How does a binder grip a surface where oily side chains lie among charged ones? It has to cover the hydrocarbon without stranding a charge away from water or a partner. That is the problem at this largely helical site on a TIGR01440 family protein from Fibrobacter.

The target sequence is: MAGITYEIDDKNVVEQIRNDAMNAAKELVEKAHLTAGQIVVIGCSTSSTLGNDIGSHSVPEVGKAIFEGLSSVFKPLGINIAAQCCEHLNRAIIVEHAAVPNAEIVNVVPQPKAGGSFATACYSAFEHPVAIEHIKADAGLDIGGTLIGMHLKEVAVPVHMQLTHIGKAILIAARTRPKFIGGERAHYDESLKDGYPKF

The starting binder, a nanobody, is: EVQLVESGGGLVQPGRSLTLSCAASGFDAEIFYMGWYRQAPGKQRELVAAIRFKRIYYADSVKGRFTISRDNAKNSIYLQMNSLRPEDTALYYCARAAYSDYDEFDVWGQGTQVTVSS

Every structure and outcome here is computed, and none has been tested by experiment. Residues are numbered sequentially along each chain, not by an antibody scheme.

In the binder's first binding loop, CDR1, Asp28 and Glu30 form salt bridges with target Lys26. Ile31 rests against target Lys26, Val73, Pro76 and Leu77, and Phe32 against the last two. In CDR2, Phe53 covers target Lys26, Val29 and Glu30. In CDR3, Tyr99 meets target Ala36 and Leu77, while Glu104 pairs with target Lys198. All swaps are made in the binder, on the best design so far, called the template.

What does Ser100Val do in CDR3? Predicted binding is reduced. Serine only grazes target Thr35, and the valine variant cannot be placed reliably, so the contacts offer no explanation.

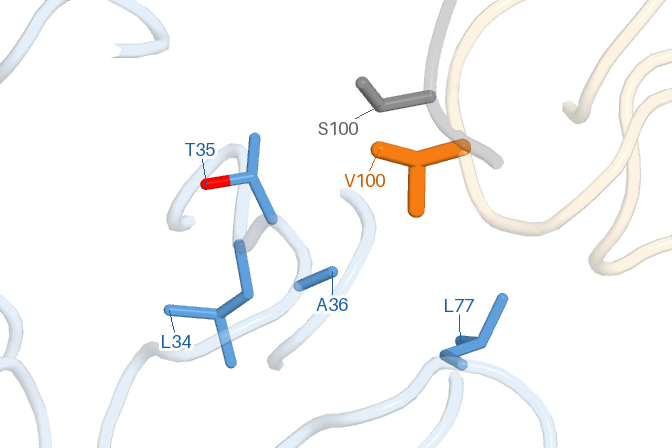
Ser100Val near target Leu34, Thr35, Ala36 and Leu77, with the old side chain gray, the new one orange and target residues blue. In every panel, a dashed line is a polar contact in that particular model; the text counts only contacts that most of the models share.

How does Phe53Trp fare in CDR2? Predicted affinity decreases sharply. Phenylalanine lies across target Lys26, Val29 and Glu30, whereas the variant has no dependable pose. The larger double ring may not fit that stretch of helix.

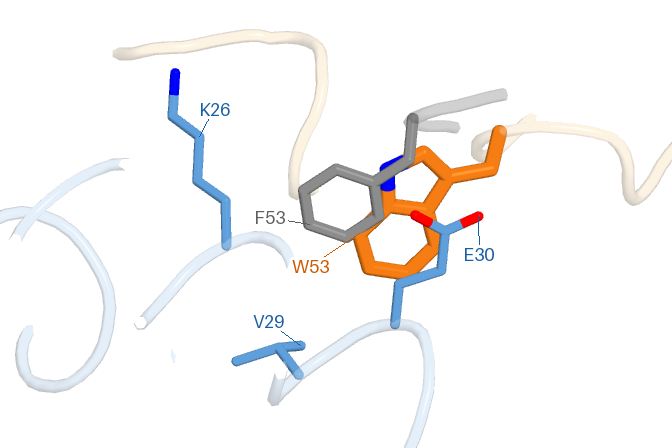
Phe53Trp beside target Lys26, Val29 and Glu30.

What about Glu30Asp/Lys54His/Ser100Asp, one swap in each loop? The set is predicted to weaken binding. Binder Glu30 bridges to target Lys26, while Lys54 and Ser100 skim target Glu30 and Thr35, respectively. A shorter acid might reach the lysine less well, but the new placement is uncertain and no swap can be singled out.

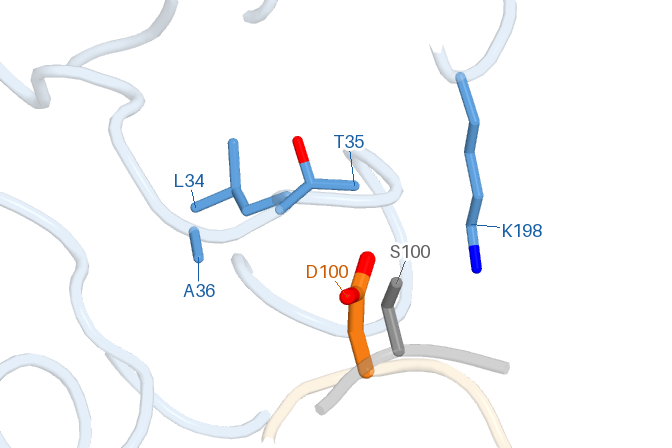
Ser100Asp with target Leu34, Thr35, Ala36 and Lys198.

What follows from Tyr99Pro in CDR3? Predicted binding is improved, and this becomes the template. Proline keeps the contact with target Leu77 and gives up Ala36. Binder Glu30 also stops packing against target Lys26, and Ile31 against target Pro76. These losses do not explain a gain, though proline may favor a useful loop shape.

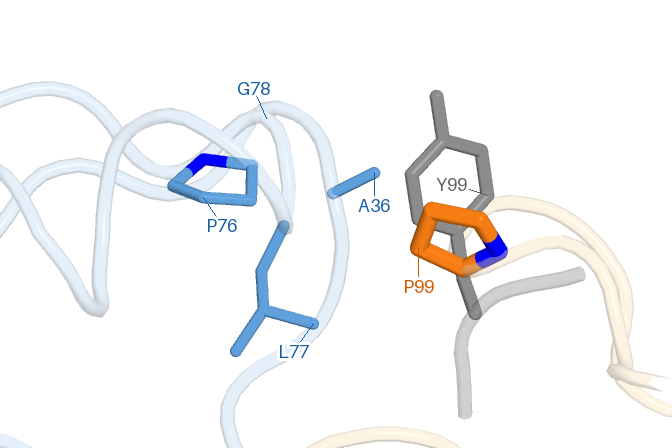
Tyr99Pro among target Ala36, Pro76, Leu77 and Gly78.

With proline next door, how does Ser100Val behave? Predicted affinity decreases again. Serine and valine both just brush target Ala36, so the cost may lie in how the loop accommodates a larger residue.

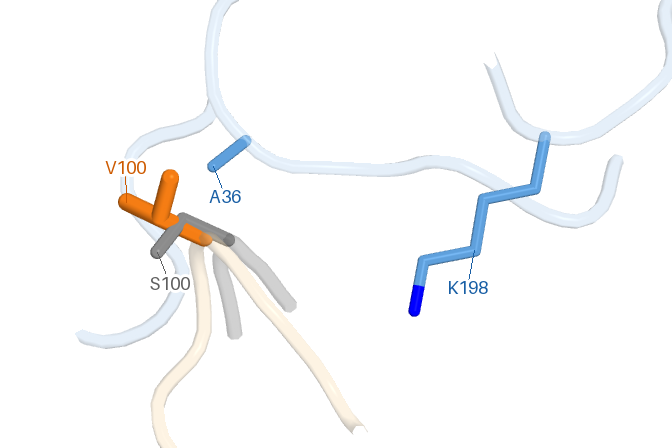
Ser100Val near target Ala36 and Lys198.

Where does Phe32Trp/Phe53Arg/Asp101Gln, spanning all three loops, lead? Predicted binding is greatly reduced, and no trustworthy pose emerges. In the template, Phe32 covers target Pro76 and Leu77, Phe53 covers the patch around target Val29, and Asp101 hardly reaches target Lys198. Disturbing both aromatic contacts is a plausible cause, although this trial cannot separate the swaps.

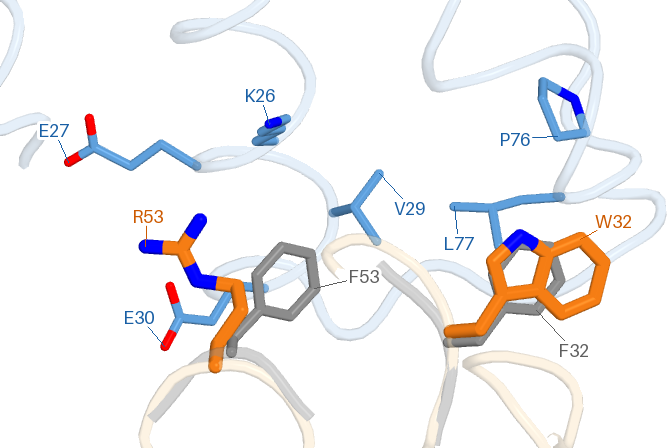
Phe53Arg and Phe32Trp, laid onto the earlier pose, with target Lys26, Val29, Glu30, Pro76 and Leu77.

What comes of Met34Val/Asp103Ser, in CDR1 and CDR3? The pair is predicted to strengthen binding, and both swaps join the template. Neither position holds a lasting contact with the target before or after. The effect is presumably indirect, perhaps through loop shape or charge, and could belong to either swap.

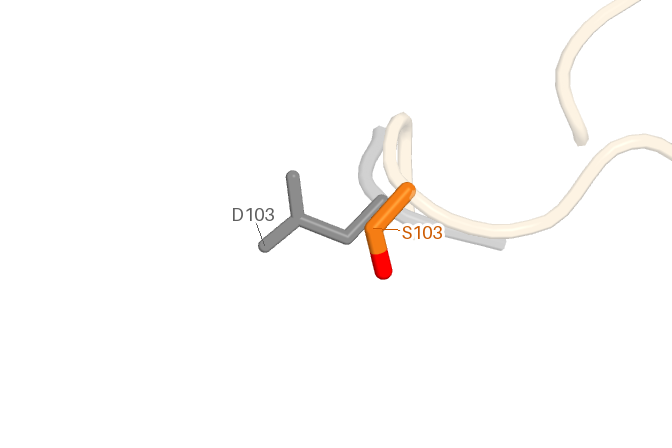
Asp103Ser, with no target residue close enough to be drawn.

Does reversing a CDR2 charge with Lys54Glu matter? Predicted binding is essentially unchanged, and the template keeps lysine. Either residue makes only glancing contact with target Glu30, which suggests that charge counts for little at this position.

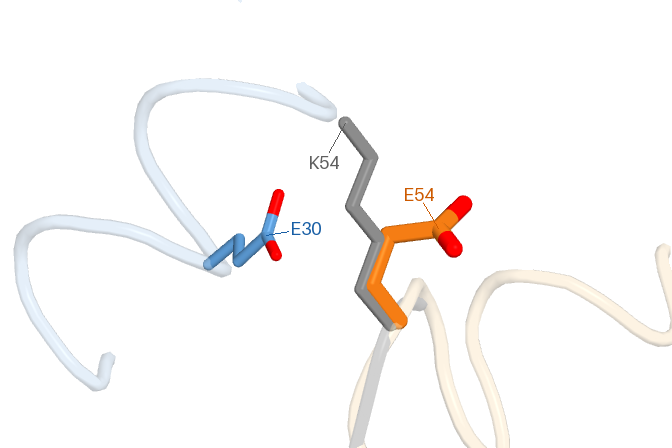
Lys54Glu beside target Glu30.

What happens when Phe53Tyr/Arg55Tyr puts two tyrosines in CDR2? Predicted affinity falls steeply, and the binder is modelled in a different pose. Previously, Phe53 lay on target Lys26, Val29 and Glu30, and Arg55 hydrogen-bonded to target His33. Now Tyr53 meets target His165 and bonds to the Gly167 backbone, while Tyr55 bonds to the backbone of target Gln162 and Thr164. The new hydrogen bonds apparently do not make up for leaving the original patch.

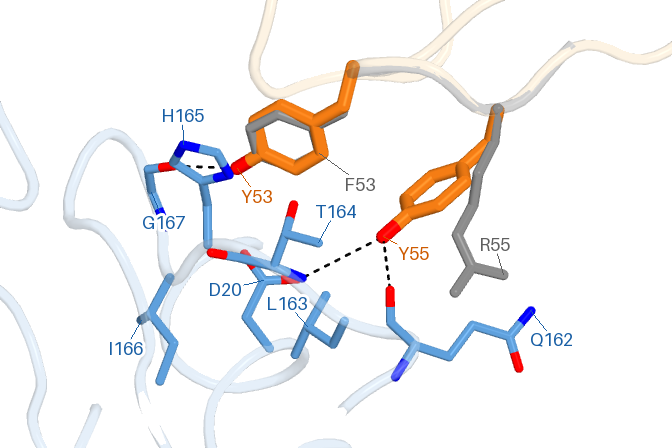
Phe53Tyr/Arg55Tyr, with the old binder laid onto the new pose, near target Gln162, Thr164, His165 and Gly167.

How about Ile31Lys/Lys54Asn, in CDR1 and CDR2? This is predicted to weaken binding severely, leaving no reliable placement. Ile31 nestles against target Lys26, Val73 and Leu77, whereas Lys54 merely skims target Glu30. A lysine at 31 would bring a positive charge among hydrocarbons and beside another lysine, making it the likelier culprit, though it is not tested alone.

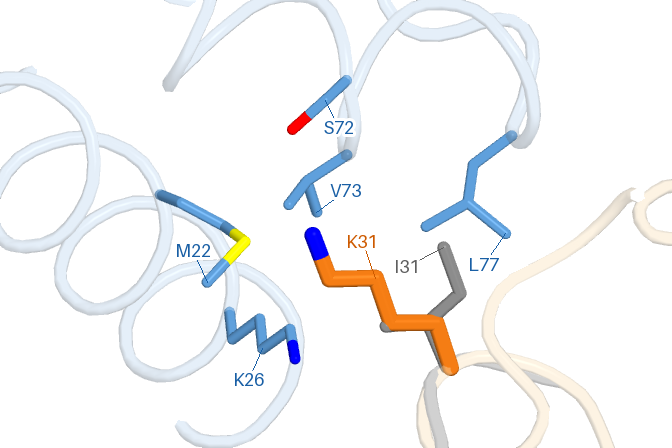
Ile31Lys, laid onto the earlier pose, with target Met22, Lys26, Ser72, Val73 and Leu77.

What is the effect of Asp28Ile/Glu30Asn/Arg52Gly in the same two loops? Predicted binding is much reduced, and the pose becomes uncertain. Both acids that paired with target Lys26 are gone, as is an arginine lightly touching target Val29, Leu34 and Leu77. Lost charge pairing is a reasonable inference, but glycine could also loosen CDR2.

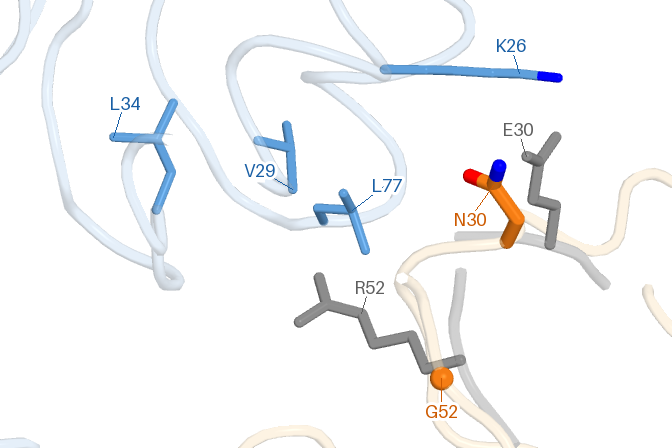
Glu30Asn and Arg52Gly, laid onto the earlier pose, with target Lys26, Val29, Leu34 and Leu77.

How does CDR3 respond to Ser100Trp? Predicted affinity decreases. Serine grazes target Ala36, and tryptophan adds only a faint touch on target Lys198. Its large ring seems to find no surface to bury itself against.

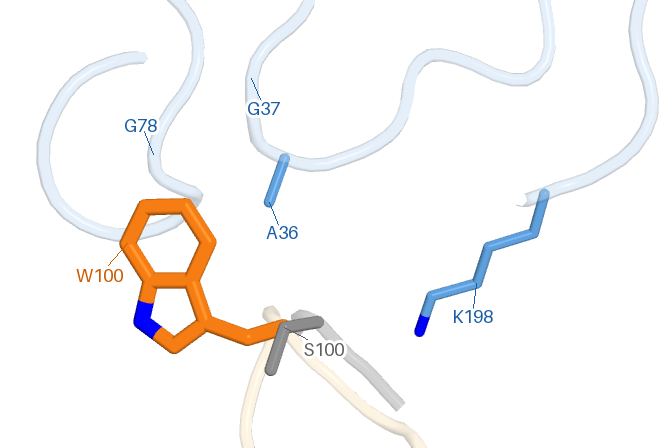
Ser100Trp near target Ala36, Gly37, Gly78 and Lys198.

What does Arg55Ser/Pro99Gly/Glu104Arg bring to CDR2 and CDR3? Predicted affinity increases, and all three swaps enter the template. None of the new residues touches the target steadily. Position 55 loses its hydrogen bond to target His33, position 99 leaves target Leu77, and Glu104 had already lost its starting salt bridge.

The gains appear elsewhere: the backbone of binder Lys54 hydrogen-bonds to target Glu30, and binder Asp101 settles against target Lys198 in a salt bridge. The loops may have rearranged to allow this, but no single swap can take the credit.

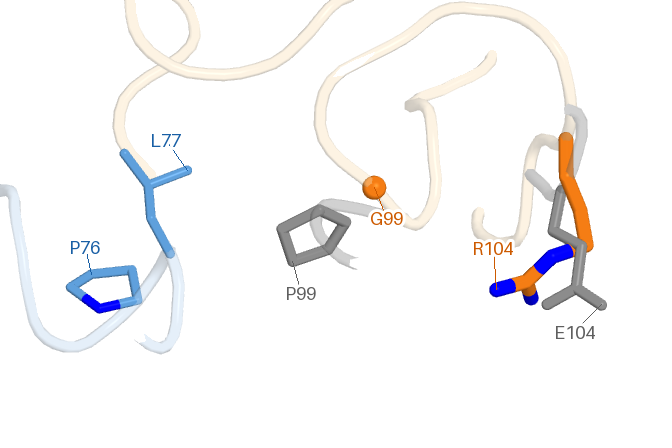
Pro99Gly and Glu104Arg with target Pro76 and Leu77.

What if two CDR3 side chains lengthen through Ser100Gln/Asp101Glu? Predicted binding is reduced. Where serine only brushed target Leu34 and Thr35, glutamine lies against Thr35 and Leu77 and bonds to the Leu77 backbone. Glu101 retains the packing and salt bridge with target Lys198. The contacts look richer, so they do not account for the decline.

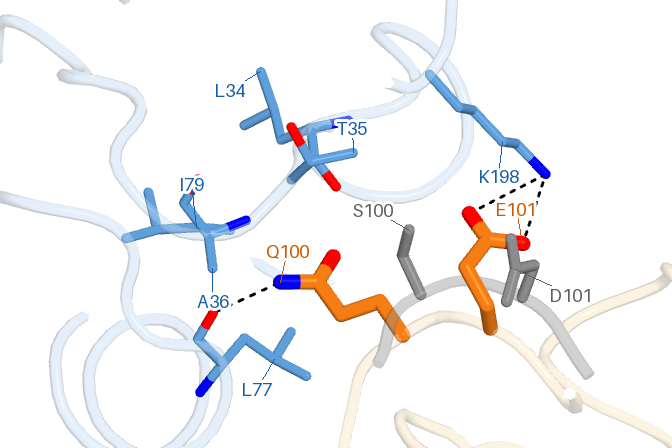
Ser100Gln/Asp101Glu among target Leu34, Thr35, Leu77 and Lys198.

And how does Ser100Tyr fare? It is predicted to weaken binding greatly. Serine's light touch on target Leu34 and Thr35 gives way to a ring pressed against Thr35 and Lys198, and binder Asp101 loses its packing on that lysine. Tyrosine may be crowding its neighbor aside.

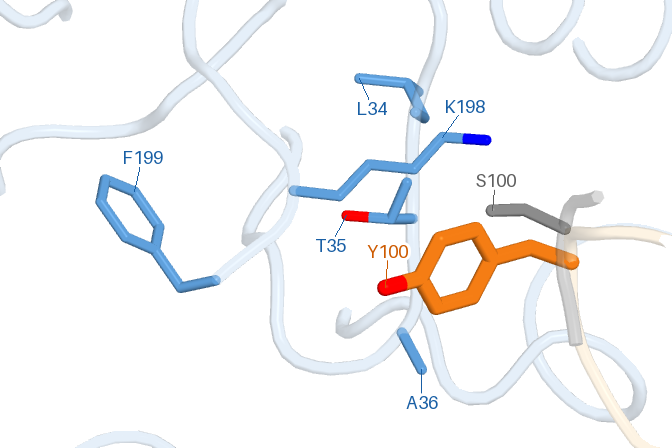
Ser100Tyr with target Leu34, Thr35, Ala36, Lys198 and Phe199.

The best design overall is the template from the thirteenth trial, carrying Met34Val/Arg55Ser/Tyr99Gly/Asp103Ser/Glu104Arg relative to the start. Its predicted binding is greatly improved, with moderate confidence in the modelled interface.

Its sequence is: EVQLVESGGGLVQPGRSLTLSCAASGFDAEIFYVGWYRQAPGKQRELVAAIRFKSIYYADSVKGRFTISRDNAKNSIYLQMNSLRPEDTALYYCARAAGSDYSRFDVWGQGTQVTVSS

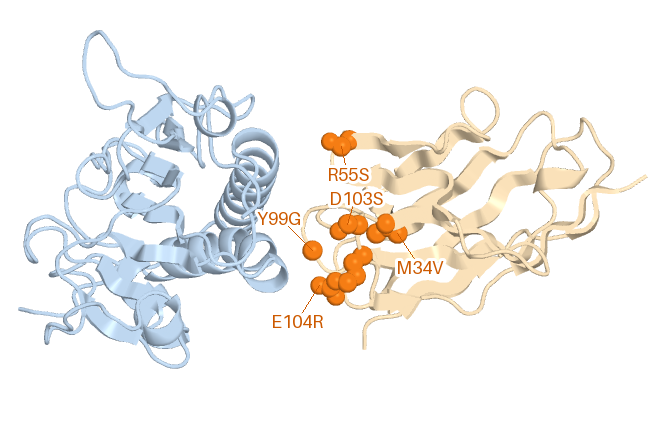
The whole final complex, with the target pale blue, the binder pale orange and side chains that differ from the start as orange spheres.

So what does this target want from a binder? The predictions favor a hydrophobic center flanked by acids. Binder Ile31 and Phe32 supply aliphatic and aromatic cover around target Pro76 and Leu77, and Phe53 lays a plain ring across target Lys26, Val29 and Glu30. Binder Asp28 and Glu30 pair with target Lys26, and Asp101 with target Lys198. Position 54 contributes through its backbone.

In CDR3, the predictions favor serine at 100 over every replacement tried, and they do not require an aromatic ring at 99. They disfavor tryptophan at 53 and, on the evidence of combined swaps, more polar residues there, a positive charge at 31 and removal of the CDR1 acids. Extra contacts alone are a poor guide, since each predicted gain leaves the central residues in place and changes the loops around them.